# A nanobody against a bacterial thioredoxin-like protein

A tyrosine stood out on a short helix of the target, a bacterial thioredoxin-like fold domain-containing protein. Charged residues and two loops flanked it, completing the site for a 112-residue nanobody. All structures and binding effects here were computed, and none was tested experimentally.

Target sequence: MSHNDKRVHKVEVFSAGCKFCGNVEDEVKQIIGDNDILITYNLNDKSNAVEYYRTADKYGINSVPSVVVDGKLLSCCSSNGFSKDNLAAVLT

Starting nanobody: EVQLVESGGGLVQAGGSLRLSCVASGITIADDILAWYRQPPGNERDWVATIRGTYILYADSVKGRFTVSRDNAKNTLYLQMNSLEPEDTATYYCWDLNNDIWGQGTLVTVSS

The two are predicted to dock like this:
Amino acid sequence: MSHNDKRVHKVEVFSAGCKFCGNVEDEVKQIIGDNDILITYNLNDKSNAVEYYRTADKYGINSVPSVVVDGKLLSCCSSNGFSKDNLAAVLT
Amino acid sequence: EVQLVESGGGLVQAGGSLRLSCVASGITIADDILAWYRQPPGNERDWVATIRGTYILYADSVKGRFTVSRDNAKNTLYLQMNSLEPEDTATYYCWDLNNDIWGQGTLVTVSS
């Protein structure tokens, strides 16, 4: 076991199937560690949409793509849209 | 009998505003998840915004410029579009996710 299991983060990506949303998912995958938990919420998924919108509402998400780390909406996602630098900073 | 009908589209200059309406008939939309989509010429339909109760969610590309609202007494969904750009040119559709029903669309053309 290489090291530091307590650095496992839960990262949730909210998207709506828009062209930008796929790019953000890929950027998030490049930044998170191998043991981090990544969950993606496609708000256009009719089968799960009610649950996913409820979850987005609880986090105060008002636009997508948005990223939540360990239950906290990244500050970039409440104002100027996703920033991978902000995600990297939170993960350290 | 069940349908959604969009209106309010037209030709507008960049920087201008339009308000789109989506009137539902044959169903009551008050408790439904409702969305606006748009289809630019020659492109796929793209998501714009969704409303669920009082919760509203926007695509980043329209955030701050577009506002969704609903008037349950009139069974109508609205899209207020401000600071329009040529890239907003598209046919705009409303969608009721709960019933999986689309409107016929209303064309918005934004000229430079």

Numbering runs sequentially along each chain and follows no antibody scheme. In the starting model, the nanobody's I33 and T50 touched that tyrosine, target Y53. CDR2 ran alongside the target loop from I61 to V64, while CDR3 faced target K46 and A49.

Each step edited the reference, meaning the best design up to that point, and was compared with it. All edits were in the nanobody.

## The margins of the interface

Step 1, I56R, raised predicted affinity and became the reference. This CDR2 position only grazed target N62, with either side chain. Arginine may suit an exposed spot better than isoleucine, but the contacts did not explain the gain.

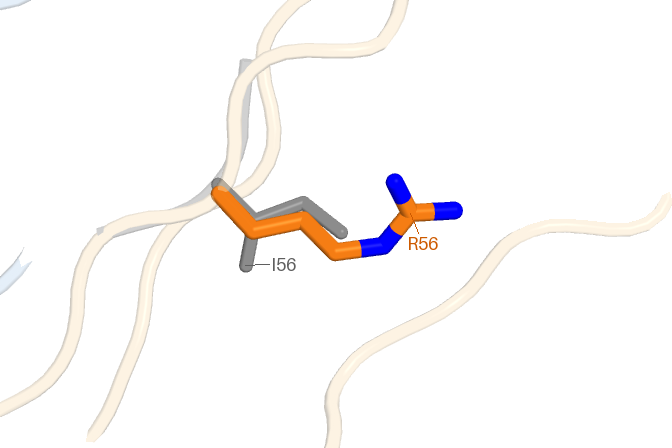
I56R, with no target residue near enough to draw; close-ups show the old side chain in gray, the new one in orange and target residues in blue. In every panel, a dashed line is a polar contact in that particular model; a bond that most other predictions lack is treated as absent in the text.

In step 2, A35V+N98E ranked higher and was carried forward. Neither position had held a steady contact. Now V35 in CDR1 brushed target N44, and E98 in CDR3 brushed target V50. The nanobody's W95 and L97 also settled against target N44, and L97 reached target K46, although L57 left target Y53. Closer packing along this loop may have helped, but the edits could not be credited separately.

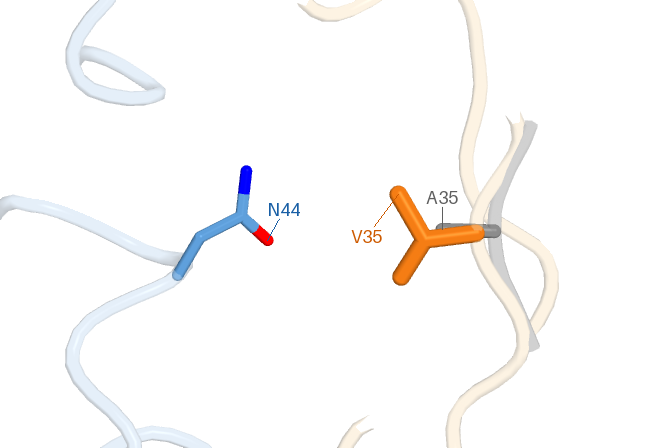
A35V beside target N44.

## The helix and the neighboring lysine

With T50L+Y55L in step 3, predicted affinity fell sharply. Both positions lie in CDR2. L50 still touched target Y53 but lacked threonine's hydrogen bond to it. Y55 had covered target Y53, A56, D57 and I61 and hydrogen-bonded to the I61 backbone, whereas L55 met only Y53. The salt bridge from nanobody R52 to target D57 also disappeared. Losing both hydrogen-bonding side chains probably loosened CDR2's hold.

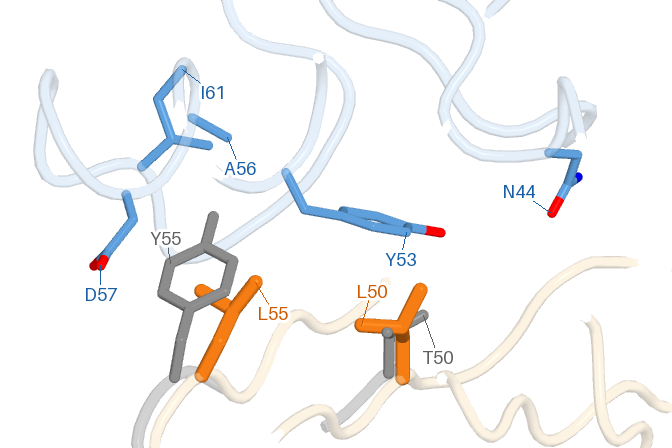
T50L+Y55L with target N44, Y53, A56, D57 and I61.

Step 4, D100G, ranked far lower. D100 in CDR3 had rested against target K46 and formed a salt bridge with it, and the variant could not be placed reliably on the target. As a lone edit, it showed that the aspartate mattered in this reference. The lost charge pair was a likely cause, though glycine may also have made the loop floppier.

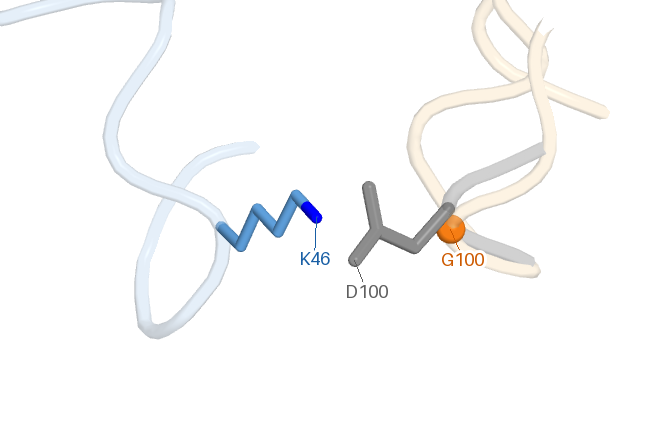
D100G near target K46.

A59M+L97P, in step 5, was predicted to bind more tightly and became the reference. Position 59 in CDR2 made only glancing contact with target V64 before and after. In CDR3, L97 had touched target N44, K46 and A49, while P97 sat against V50. Nanobody V35, Y37 and W47 gained packing with target Y53, K46 and L43, respectively. In exchange, Y37 lost its hydrogen bond to target N44, and contacts with target A16 and A49 lapsed. Proline may have stiffened CDR3 in a favorable shape, though methionine's share was unknown.

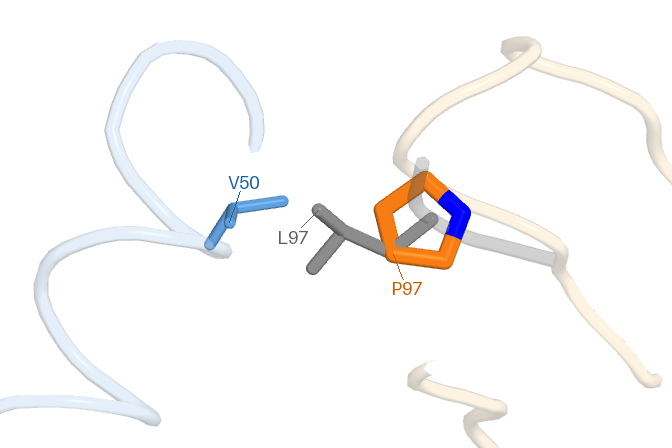
L97P beside target V50, with the old binder laid onto the new pose.

Step 6, V35I+Y58F, lowered predicted affinity steeply. V35 had packed against target Y53, but I35 merely skimmed A49. F58 in CDR2 kept the backbone-to-backbone hydrogen bonds with target N62 and V64. Elsewhere, nanobody R52 lost its salt bridge to target D57, and Y55 lost contact with target A56. The larger residue at 35 may have shifted the helix contacts, but an effect of the missing hydroxyl at 58 could not be excluded.

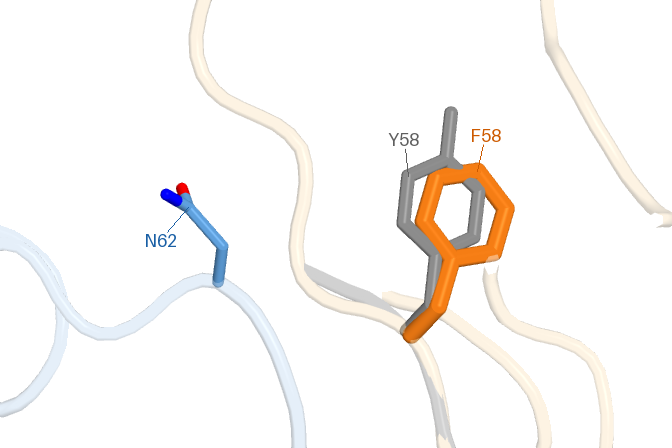
Y58F beside target N62.

## CDR2 between helix and loop

Y55I+Y58W ranked much lower in step 7. In this reference, Y55 lay across target A56, D57 and I61 and hydrogen-bonded to the backbones of the latter two. Isoleucine, shorter and with no polar group, kept only a contact with D57. W58 preserved the backbone pairing, and nanobody I33 picked up target R54. The visible losses therefore centered on position 55.

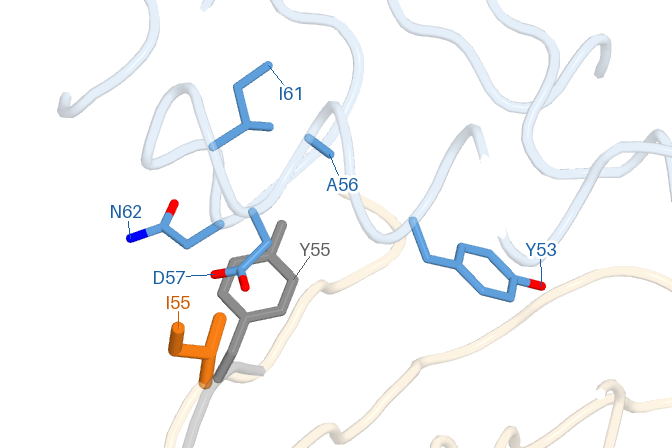
Y55I with target Y53, A56, D57, I61 and N62.

In step 8, I33V+L57M was predicted to bind more weakly. The shorter V33 in CDR1 kept target Y53 but lost V50. L57 had nestled among target L43 and I61 through V64; methionine added Y53 and A56 and gave up S63. The nanobody framework gained contacts with target A16 and S79, but the reference's salt bridge from E98 to target R54 broke. Touching more residues did not appear to make a better fit.

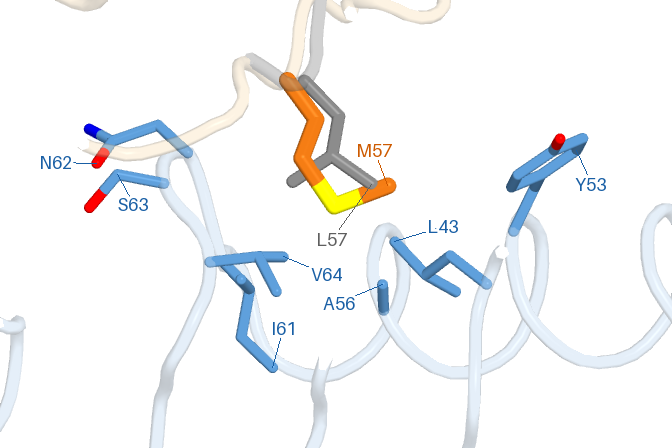
L57M among target L43, Y53, A56 and I61 through V64.

Predicted affinity also fell with Y55F+L57V in step 9. F55 stayed against target A56 and D57 but lost I61 and, having no hydroxyl, both hydrogen bonds. The smaller V57 no longer reached target V64. Either loss could have contributed, and new contacts from nanobody W47 to target A16 and N44 did not make up the difference.

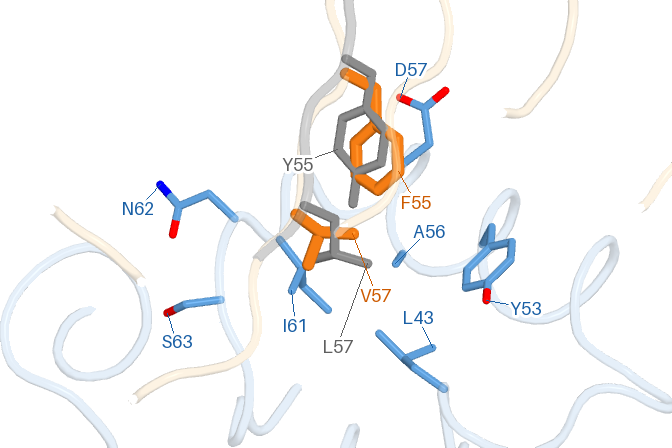
Y55F+L57V with target L43, Y53, A56, D57, I61, N62 and S63.

Step 10, Y55L+R56K, ranked far below the reference. The prediction settled on no dependable pose, so new contacts could not be read. R56 had made a backbone hydrogen bond with target N62, which lysine could also make. Removing the ring and hydroxyl of Y55 was the more drastic chemical change.

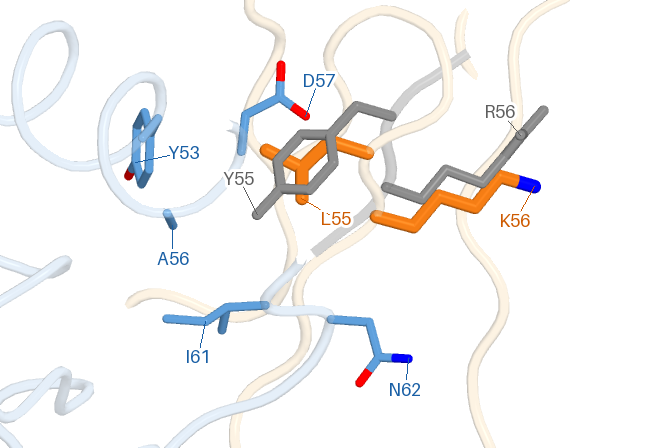
Y55L+R56K with target Y53, A56, D57, I61 and N62.

L57S+P97L cut predicted affinity heavily in step 11. The binding arrangement again became uncertain. Small, polar serine was unlikely to replace leucine's packing against target L43, I61 and V64. Position 97 gave up the proline that had touched target V50, but earlier references had carried leucine there, which made L57S the stronger suspect.

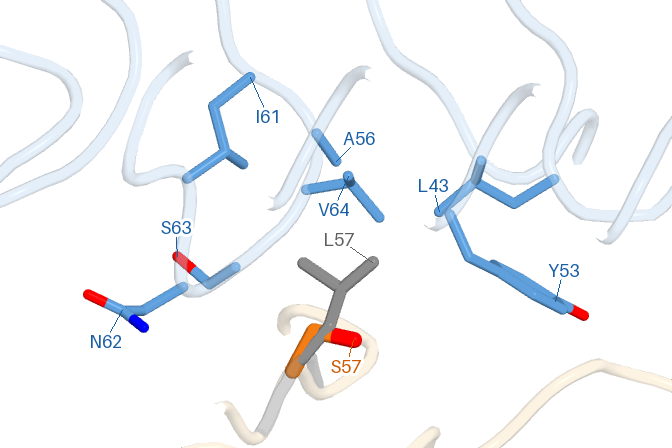
L57S near target L43, Y53, A56 and I61 through V64, with the variant laid onto the earlier design's pose.

In step 12, T50D+Y55L was predicted to bind far more weakly. No trustworthy complex emerged. T50 had packed against target Y53, and an aspartate there may have buried an unpaired charge. Its cost could not be separated from the loss of Y55 and its hydrogen bonds.

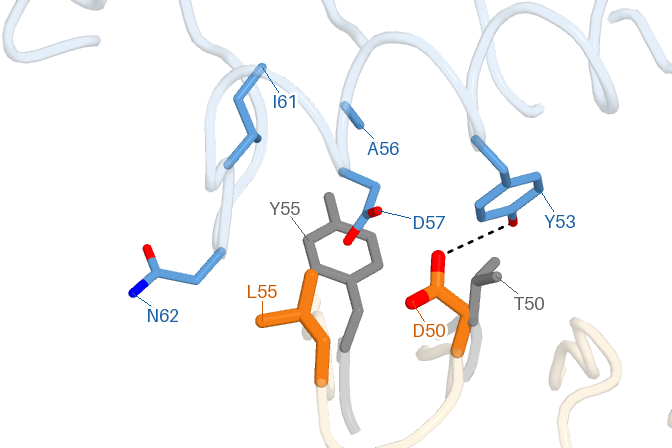
T50D+Y55L with target Y53, A56, D57, I61 and N62.

Step 13, V35S+R56K, left predicted affinity about level, and the reference stayed. S35 traded valine's packing on target Y53 for a hydrogen bond to it, while K56 kept the backbone hydrogen bond with target N62. Both substitutions seemed tolerable, which pointed further toward Y55L as the problem in step 10.

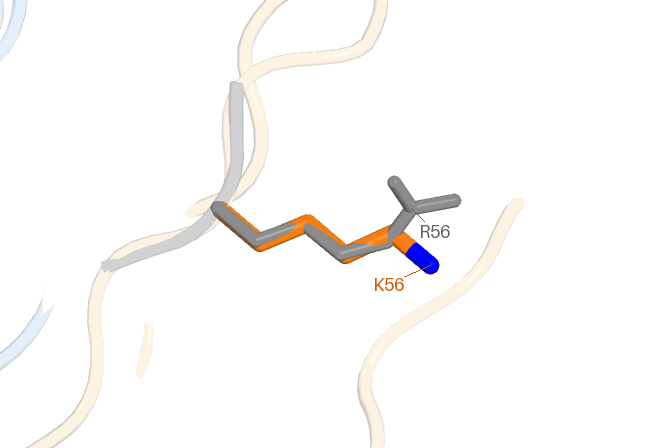
R56K, with no target residue close enough to draw.

With L57Y+Y58W in step 14, the design ranked much lower. Its position on the target was unresolved. Tyrosine may have been too bulky for leucine's niche beside target L43 and I61, disturbing the backbone pairing at 58. W58 had kept that pairing in step 7, although it could still have contributed here.

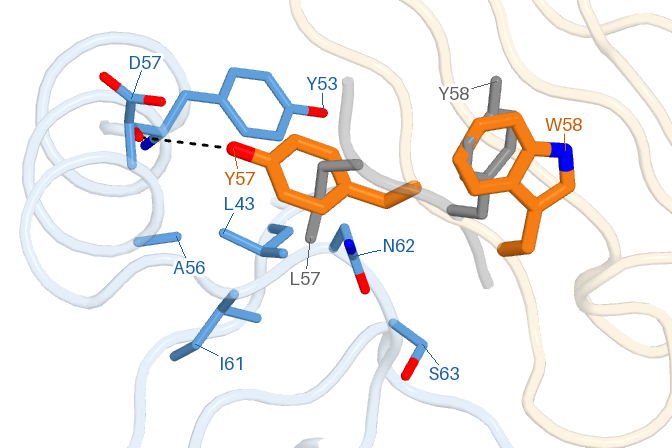
L57Y+Y58W with target L43, Y53, A56, D57, I61, N62 and S63.

## CDR2 and CDR3 along the helix

Step 15, Y55L+E98N, brought a large fall in predicted affinity. L55 touched only target D57 and made neither of tyrosine's hydrogen bonds. Neutral N98 lost the salt bridge to target R54 and just grazed V50. Polar links were thus removed from both CDRs at once.

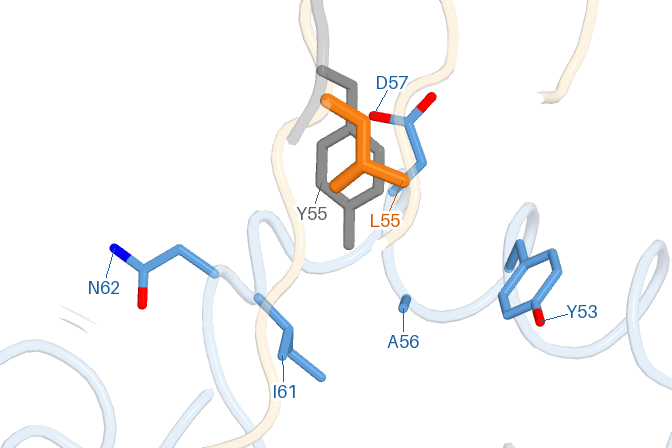
Y55L from the pair with E98N, near target Y53, A56, D57, I61 and N62.

Y55L+E98S, in step 16, likewise ranked far lower. L55 again kept only target D57, and S98 held no lasting contact in place of the salt bridge. The nanobody framework gained packing with target A16 and V64 and a hydrogen bond to N62, which evidently did not compensate.

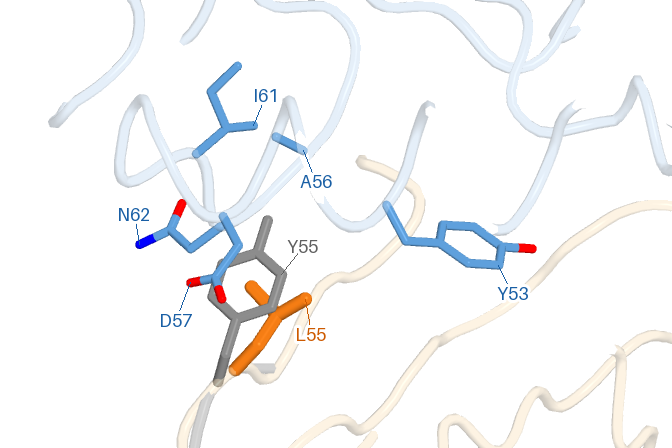
Y55L from the pair with E98S, near target Y53, A56, D57, I61 and N62.

In step 17, Y55W+E98D ranked about the same as the reference, which was retained. W55 covered target Y53, A56 and D57 and kept a hydrogen bond to the I61 backbone. The shorter D98 only brushed target V50 and R54, with no salt bridge. That bridge therefore appeared dispensable here, suggesting that steps 15 and 16 suffered mainly from Y55L. Like tyrosine, tryptophan offers a broad ring and a hydrogen-bond donor.

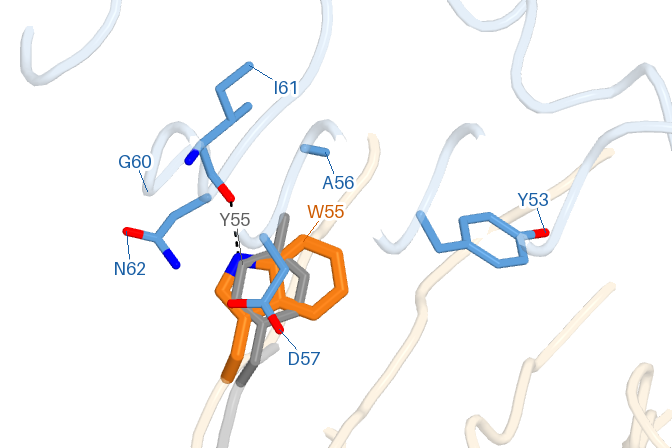
Y55W with target Y53, A56, D57, G60, I61 and N62.

For P97I in step 18, predicted affinity dropped sharply. Isoleucine packed against target A49 and Y53 instead of V50. Nanobody T50 gained a hydrogen bond to target Y53 and W47 reached target A16, but Y55 lost its bond to the target D57 backbone and E98 lost its salt bridge. Since leucine had served in earlier references, isoleucine's branching close to the backbone may have been the difficulty.

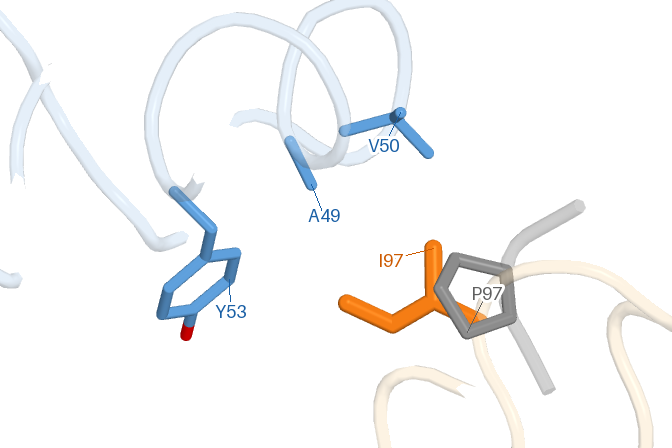
P97I with target A49, V50 and Y53.

Step 19, Y55F+L57F, was predicted to bind much more weakly. The model gave no reliable placement. F55 could not donate tyrosine's hydrogen bonds, and F57 may have crowded the space beside target L43 and I61. The fall exceeded that of Y55F+L57V, suggesting that a ring at 57 fitted worse than valine.

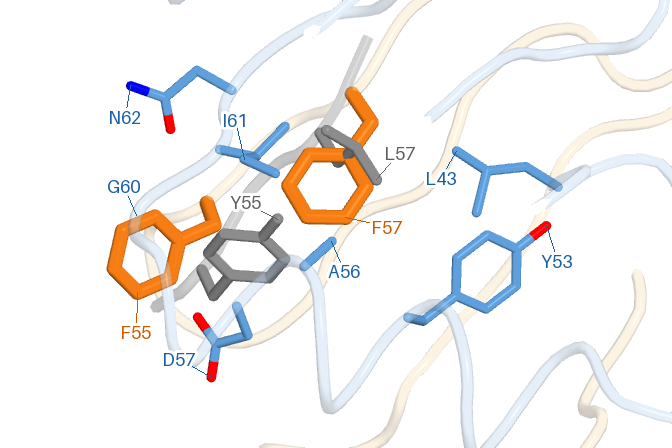
Y55F+L57F with target L43, Y53, A56, D57, G60, I61 and N62.

## The interface as a whole

The best design was the reference from step 5, carrying A35V+I56R+A59M+L97P+N98E. It ranked far higher than the start, and its interface was predicted with moderate confidence.

Final nanobody: EVQLVESGGGLVQAGGSLRLSCVASGITIADDILVWYRQPPGNERDWVATIRGTYRLYMDSVKGRFTVSRDNAKNTLYLQMNSLEPEDTATYYCWDPENDIWGQGTLVTVSS

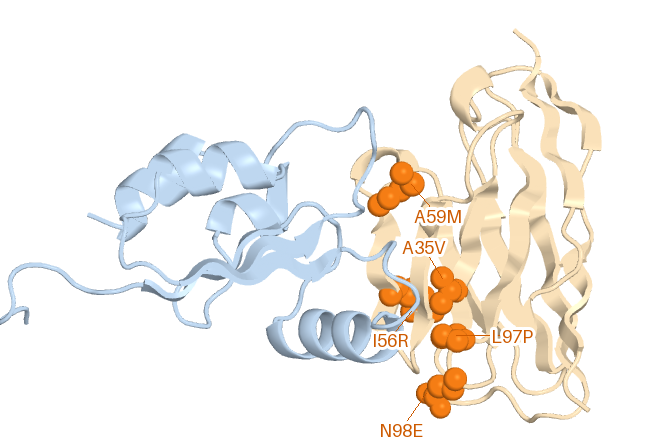
The final complex, with the target in pale blue, the nanobody in pale orange and side chains that differ from the start as orange spheres.

The predictions favored a binder with CDR2 fitted between the target's helix and its I61 to V64 loop. Nanobody position 55 did best with an aromatic hydrogen-bond donor, tyrosine or tryptophan, and position 57 with leucine. Every substitution at these positions came with another edit, so both preferences were inferred from recurring patterns. Nanobody Y58 and D60 paired with the loop's backbone, R52 formed a salt bridge with target D57, and position 56 accepted arginine or lysine.

Around target Y53, the predictions favored I33, T50 and a compact residue at 35, valine or serine. In CDR3 they favored proline at 97 against target V50 and keeping D100, although its early salt bridge to target K46 was not among the final contacts. E98 paired with target R54, but that bridge seemed less essential.

The clearest changes to avoid were D100G and P97I, each costly alone. The paired edits also argued against leucine, isoleucine or phenylalanine at 55, and against shrinking, lengthening or adding a ring to the side chain at 57.